# Designing a nanobody against a bacterial YbjN domain-containing protein

Target sequence: MIDWRKLCTGAQDVQIDGEAVVVTLGRGRQHRVDVASKGEAVELRAVIARRAMVDEQDNPALAAWYRNRAVSLVGFRVDDRGRLVGESWVPGAGLTADEFLVYLRGIATACDLFEFQLTGKDRE

Starting nanobody, numbered sequentially along the chain: QVQLVESGGGLVQPGGSLRLSCAASGITGGYPPMGWYRQAPGKQRELVARSLDEDVTFYADSVKGRFTISRDNDKSTVYLQMNSLKPEDTAVYYCNILLYDDVTGDYYQSWGQGTQVTVSS

The predicted pose of the binder on its target:
Amino acid sequence: MIDWRKLCTGAQDVQIDGEAVVVTLGRGRQHRVDVASKGEAVELRAVIARRAMVDEQDNPALAAWYRNRAVSLVGFRVDDRGRLVGESWVPGAGLTADEFLVYLRGIATACDLFEFQLTGKDRE
Amino acid sequence: QVQLVESGGGLVQPGGSLRLSCAASGITGGYPPMGWYRQAPGKQRELVARSLDEDVTFYADSVKGRFTISRDNDKSTVYLQMNSLKPEDTAVYYCNILLYDDVTGDYYQSWGQGTQVTVSS
């Protein structure tokens, strides 16, 4: 079990909220990243779009597939609740706060960008 | 079954260079996170460098600017170029890969056998 909460302490752009971290991206933008231990990895997971928005898309699974070919670090998919999500799995061995913060900021940024591209708007 | 074979270790003088290689077999596709760790006598195994994918890397502070991790995905091989070696870099270096077990739904790490690097006059 990785004590990921202590890896967040002291970072001004990162706030722990239960089993999640809220990452501040600037200009009032935020993204919530759920954190879990999965065996020997830490799973980072962020919701990009809820079911209602996903249902408006012609083929959300295909959109995620194309995005996965273009984006490093983060995998995109539609989950079993019909939500579009971004996920990263980080090896737990040797994980430091500096490294963990790189990944938290990375998934938050990638998911925020995908959300913007999906909606065609700058959400502030 | 995934197997990792390290090579390239040896004895080198301070200031010298070595290039470690880790060939992975049994990978079923993708770009799994791979990395290098080291363990000096009497110390805990520590991360040296990690490649999460083709463009995302991380280095321990003690090796930044001296070591470079790289990958050749066509050969399923990760490399560690070690320059400006110091006696403090003496350790067994282990290759590591993060894998998904679709039966258990969990991730696990697989390790190579290690290759000795000795930096000594």

All structures and binding changes described here come from a computational model, not from measurements.

## V56I

The CDR2 substitution V56I is predicted to diminish binding. Valine rests against target S72 and L73. Isoleucine's extra carbon may crowd that spot, but the new complex is too uncertain to tell. The starting design stays.

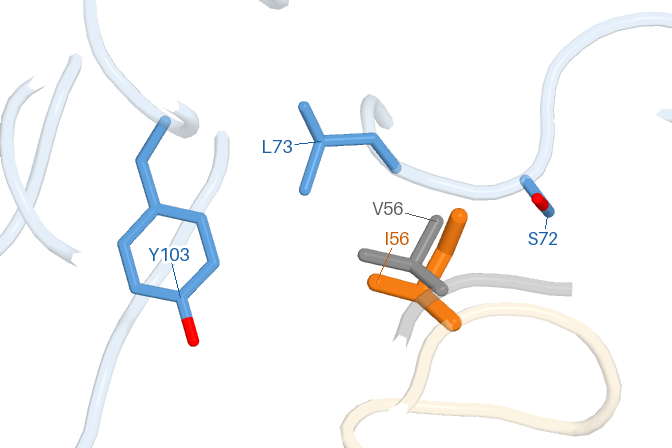
V56I beside target S72, L73 and Y103, with the old side chain gray, the new one orange and target residues blue. In every panel, a dashed line is a polar contact in that particular model; the text follows the consensus of the predictions, so the two can differ.

## F58H

With F58H, also in CDR2, predicted affinity decreases. Phenylalanine lies against target E99. Histidine's smaller, more polar ring may cover that surface less well, though no reliable pose emerges. F58 is retained.

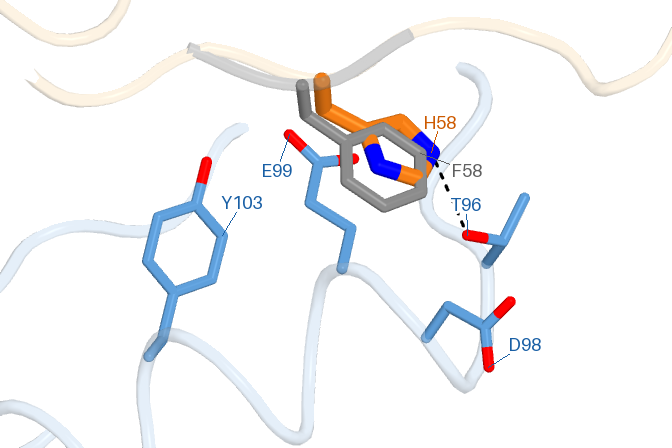
F58H near target T96, D98, E99 and Y103.

## Y107I

Y107I, in CDR3, ranks worse and is dropped. Tyrosine contacts target K38, A41 and W89, hydrogen-bonds to W89 and pairs its backbone with that of E40. The variant's placement is uncertain, but isoleucine lacks both the broad ring and the hydroxyl that seem to suit this patch.

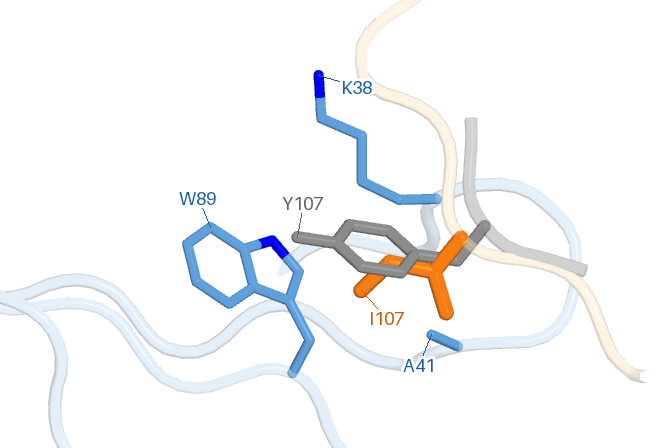
Y107I, laid onto the earlier pose, with target K38, A41 and W89.

## P33V + Q109K

P33V + Q109K is predicted to bind worse, and neither substitution is kept. In CDR1, P33 meets target P91, while Q109 in CDR3 touches target E40 and hydrogen-bonds to it through the backbone. Lysine might seem a natural partner for that glutamate, but without a dependable pose neither substitution can be judged alone.

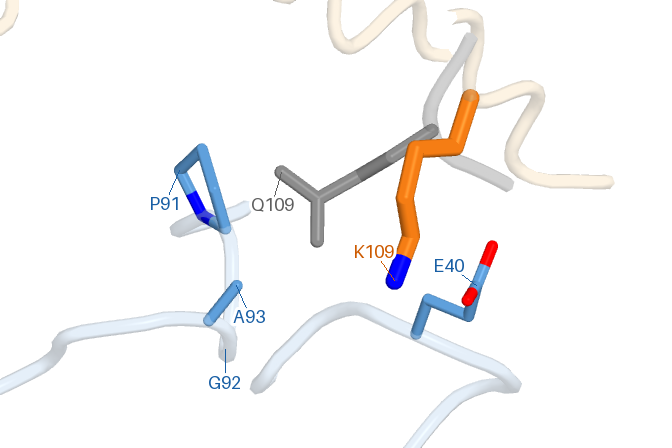
Q109K, laid onto the earlier pose, with target E40, P91, G92 and A93.

## R50Y + D55Y

The CDR2 pair R50Y + D55Y is predicted to be harmful. R50 lies against target P91, hydrogen-bonds to the A93 backbone and forms a salt bridge with E99, while D55 hydrogen-bonds to target S72. The new pose is unclear, but tyrosine cannot supply that salt bridge, which is one plausible cost. The starting design still leads.

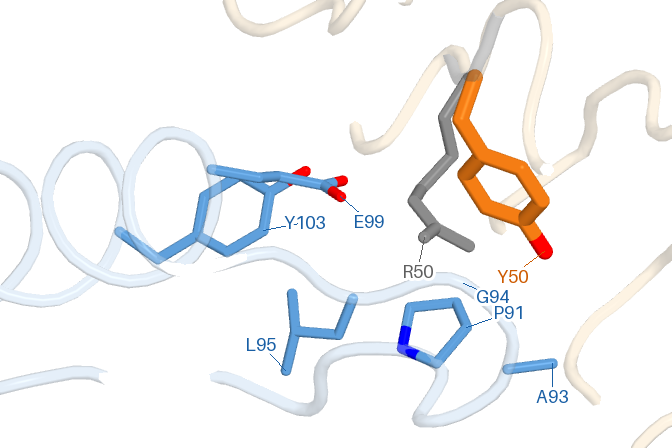
R50Y, laid onto the earlier pose, with target P91, A93, G94, L95, E99 and Y103.

## L52M

L52M, in CDR2, is predicted to boost binding. Leucine touches target P91 and Y103; methionine keeps these and reaches L73 and V90, suggesting that its longer, flexible chain fills more of this hydrophobic patch. Binder Q109 also gains contact with target P91 and a hydrogen bond to the G92 backbone. This becomes the best design so far.

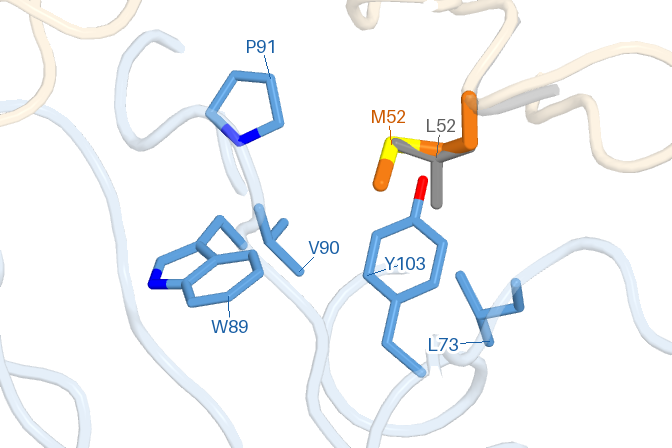
L52M among target L73, W89, V90, P91 and Y103.

## P33I + L98F

Predicted affinity increases with P33I + L98F, and both carry forward. In CDR1, I33 extends proline's contact with target P91 to L73 and Y103. In CDR3, F98 keeps leucine's contacts with target A41, W89 and P91 and adds V90. Larger nonpolar side chains probably cover this surface better, although their shares cannot be separated.

The pose also shifts. Binder M52 trades target V90 and P91 for E99 and V102, binder Y31 meets S72, and framework Y37 loses its hydrogen bond to the target A93 backbone.

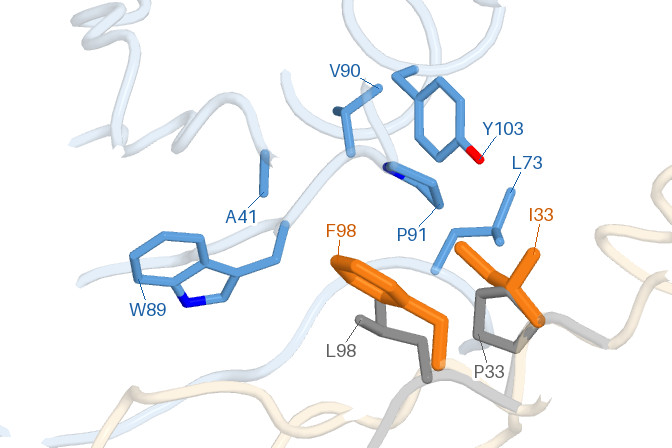
L98F and P33I with target A41, L73, W89, V90, P91 and Y103, the old binder laid onto the new pose.

## T104D + Q109Y

T104D + Q109Y, both in CDR3, ranks far worse and is discarded. T104 only grazes target R77, and Q109 hydrogen-bonds to target E40. Aspartate could in principle pair with the arginine, while tyrosine could disrupt the bond to E40, but the model cannot place this design reliably enough to explain the drop.

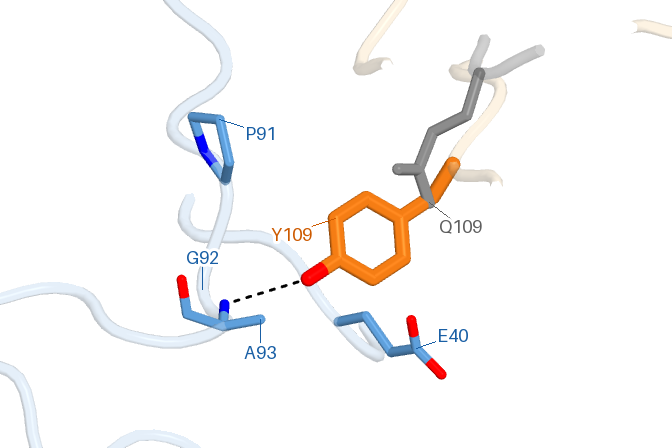
Q109Y near target E40, P91, G92 and A93.

## G29Q + D102E

G29Q + D102E is predicted to be helpful and becomes the best design so far. In CDR3, E102 preserves aspartate's hydrogen bond to target N68 and adds a salt bridge with R69, presumably through its longer reach. In CDR1, Q29 brushes those same residues, where glycine had no steady contact, and binder G30 gains a backbone hydrogen bond with N68.

The salt bridge is a likely contributor, though it is not tested alone. The gain comes despite lost contacts, including the bond from binder Q109 to target E40.

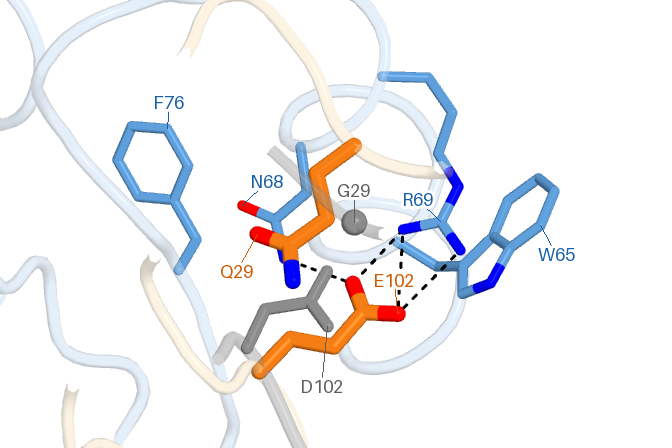
D102E and G29Q beside target W65, N68, R69 and F76.

## M52L

M52L, restoring the original CDR2 leucine, is predicted to bind better and is adopted. Both side chains touch target L73, E99, V102 and Y103, so the contacts here do not explain the gain. Elsewhere, binder Y31 gains target R69 while G30 loses its bond with N68. The preference at position 52 has reversed, probably because the pose and neighboring residues have changed.

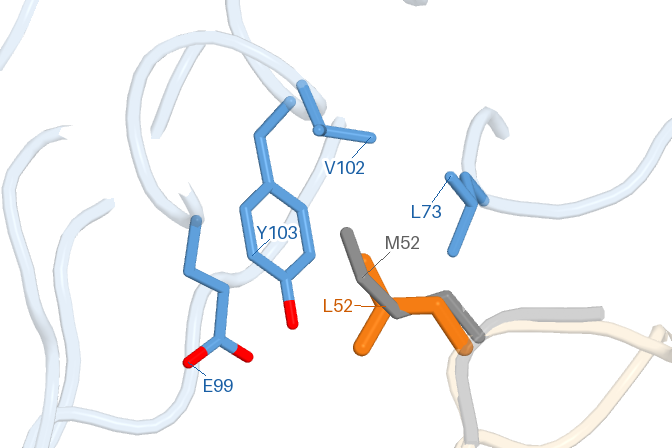
M52L among target L73, E99, V102 and Y103.

## L52I + G105N

L52I + G105N ranks worse, so the best design so far stands. I52 keeps target V102 and Y103 but loses L73 and E99, perhaps because branching nearer the backbone fits less well. In CDR3, N105 retains glycine's backbone hydrogen bond to target W89 and adds contact with R77. Binder Y31 also loses target R69. Either substitution could be responsible.

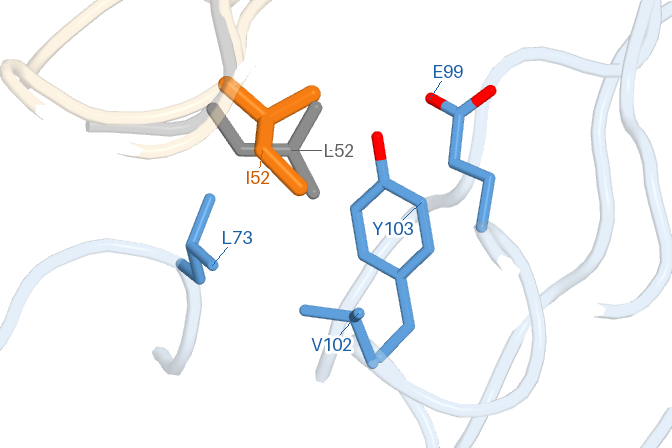
L52I with target L73, E99, V102 and Y103.

## Y31Q + V103I

Predicted affinity is about unchanged with Y31Q + V103I, which is not adopted. In CDR1, tyrosine covers target R69, A70 and S72, whereas glutamine only skims R69 and S72. In CDR3, isoleucine loses valine's faint contact with target R77. Unless the effects cancel, the ring at position 31 matters less than its contacts suggest.

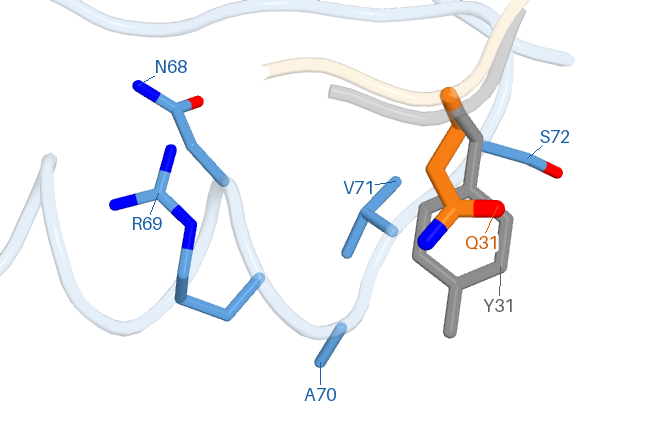
Y31Q beside target N68, R69, A70, V71 and S72.

## Y31G + G105N

Y31G + G105N is predicted to diminish binding and is set aside. G31 keeps only a slight touch on target S72. N105 again meets target R77, but this time the backbone bond to W89 disappears, as does binder Y100's packing against target E87. Removing the side chain at 31 may cost more than replacing it with glutamine, or position 105 may need glycine's flexibility; neither is tested alone.

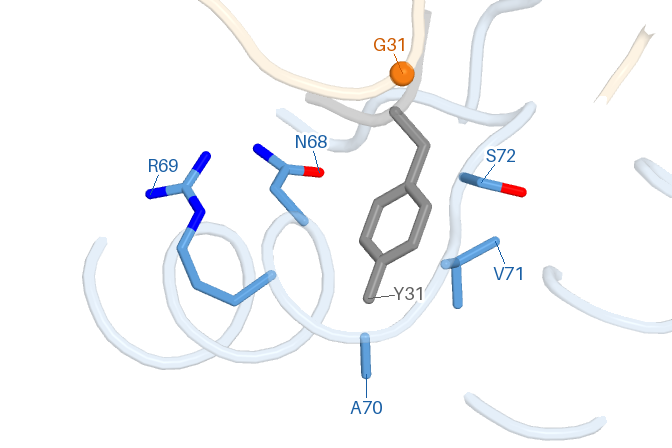
Y31G beside target N68, R69, A70, V71 and S72.

## R50P

With R50P, predicted affinity decreases sharply, so arginine stays. Proline can reproduce neither the salt bridge to target E99 nor the side-chain hydrogen bond to the A93 backbone, and it may distort the binder's strand. No trustworthy pose is available to distinguish these explanations.

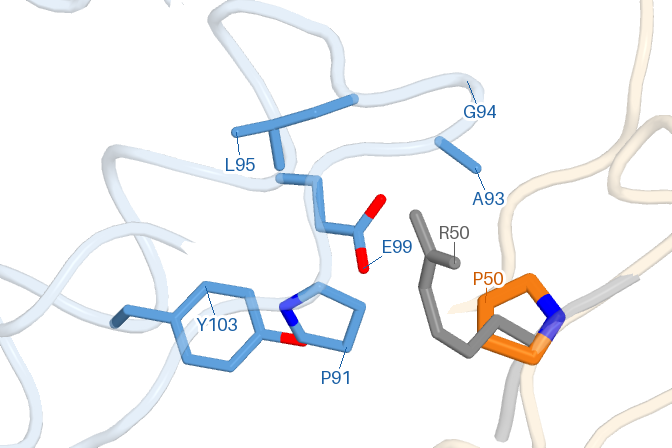
R50P, laid onto the earlier pose, with target P91, A93, G94, L95, E99 and Y103.

## G30S + L52R

G30S + L52R is predicted to bind far worse and is rejected. In CDR1, serine loses glycine's light contact with target N68. R52 keeps target Y103 and hydrogen-bonds to S88 and the W89 backbone, but gives up L73, E99 and V102. The pose shifts, separating binder I33 from target L73 and Y31 from R69 and S72. A charge in this largely hydrophobic patch is the likelier cause, with the new hydrogen bonds apparently poor compensation.

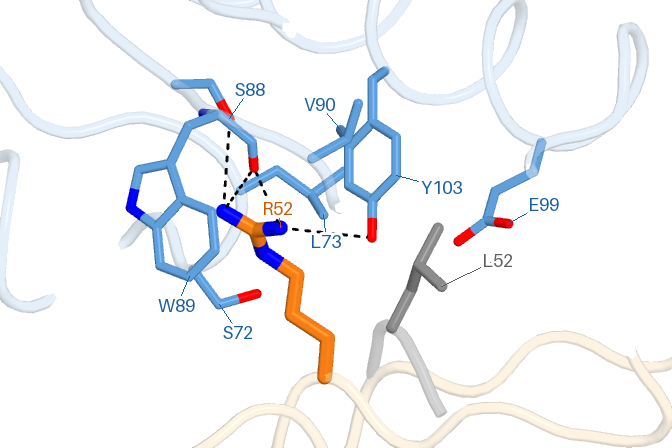
L52R with target S72, L73, S88, W89, V90, E99 and Y103.

## T104S

T104S, in CDR3, is predicted to be harmless but brings no gain, so threonine stays. Both residues make only marginal contact with target R77, suggesting that the methyl group contributes little. Binder Y31 loses target R69 without evident cost.

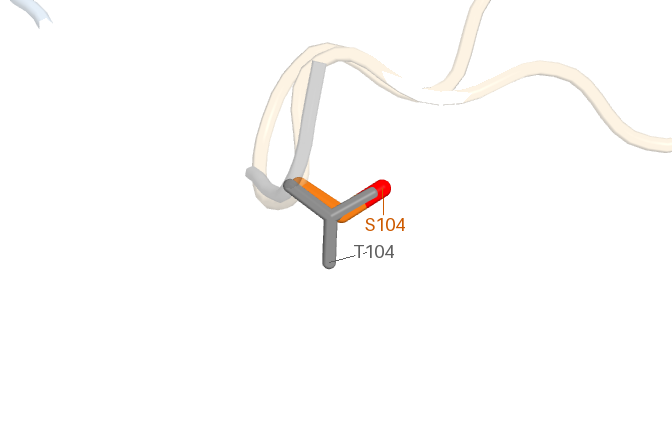
T104S, with no target residue close enough to be drawn.

## I33M + Y100S

I33M + Y100S ranks far worse and is not kept. M33 retains target P91 and Y103 but loses L73. In CDR3, Y100 lies against target G75 and E87 and hydrogen-bonds to E87, whereas the much shorter serine only grazes W89. Binder L52 also loses target V102. New hydrogen bonds to target A93 and E40 seem unable to offset the lost packing, though the blame cannot be assigned to one substitution.

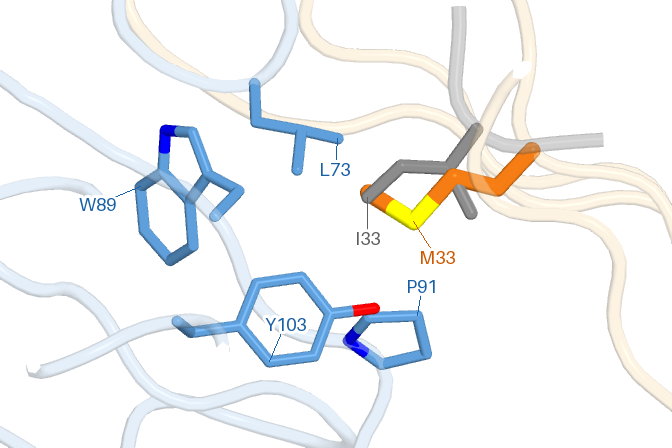
I33M with target L73, W89, P91 and Y103.

## The resulting nanobody

The best design overall carries G29Q + P33I + L98F + D102E, with position 52 back at leucine. It is predicted to bind far better than the start, with a confidently modelled interface.

Final sequence: QVQLVESGGGLVQPGGSLRLSCAASGITQGYPIMGWYRQAPGKQRELVARSLDEDVTFYADSVKGRFTISRDNDKSTVYLQMNSLKPEDTAVYYCNIFLYDEVTGDYYQSWGQGTQVTVSS

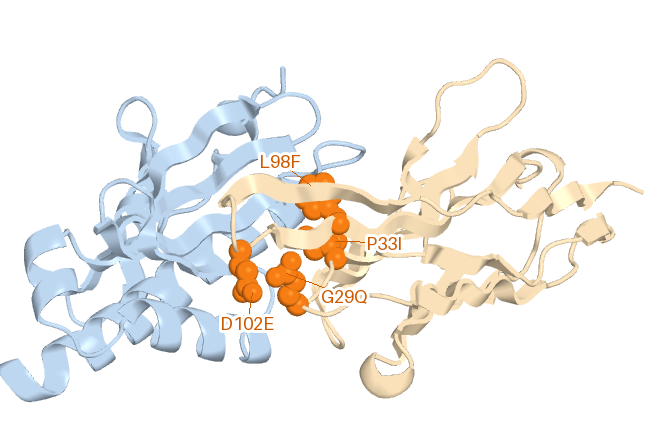
The final complex, with the target pale blue, the binder pale orange and side chains that differ from the start as orange spheres.

## What this target wants from a binder

The predictions favor generous nonpolar coverage of target L73, W89, V90, P91, V102 and Y103, supplied by binder I33, L52 and F98. Aromatic side chains extend it: binder F58 against target D98, E99 and V102, Y107 against A41 and W89, and Y100 against G75 and E87, with a hydrogen bond to E87.

Around this core, the predictions favor arginine at binder position 50, pairing with target E99 and the A93 backbone, and glutamate at 102, reaching target N68 and R69. Binder G105 adds a backbone bond to target W89. Serine at 104 appears tolerated, as does glutamine at 31 together with isoleucine at 103.

The predictions argue against replacing R50, F58 or Y107, or enlarging V56 to isoleucine. On the weaker evidence of paired substitutions, they also disfavor a charge at 52, a small residue at 100 and asparagine at 105. Among nonpolar residues at 52, the preference depends on context and is worth retesting when the pose moves.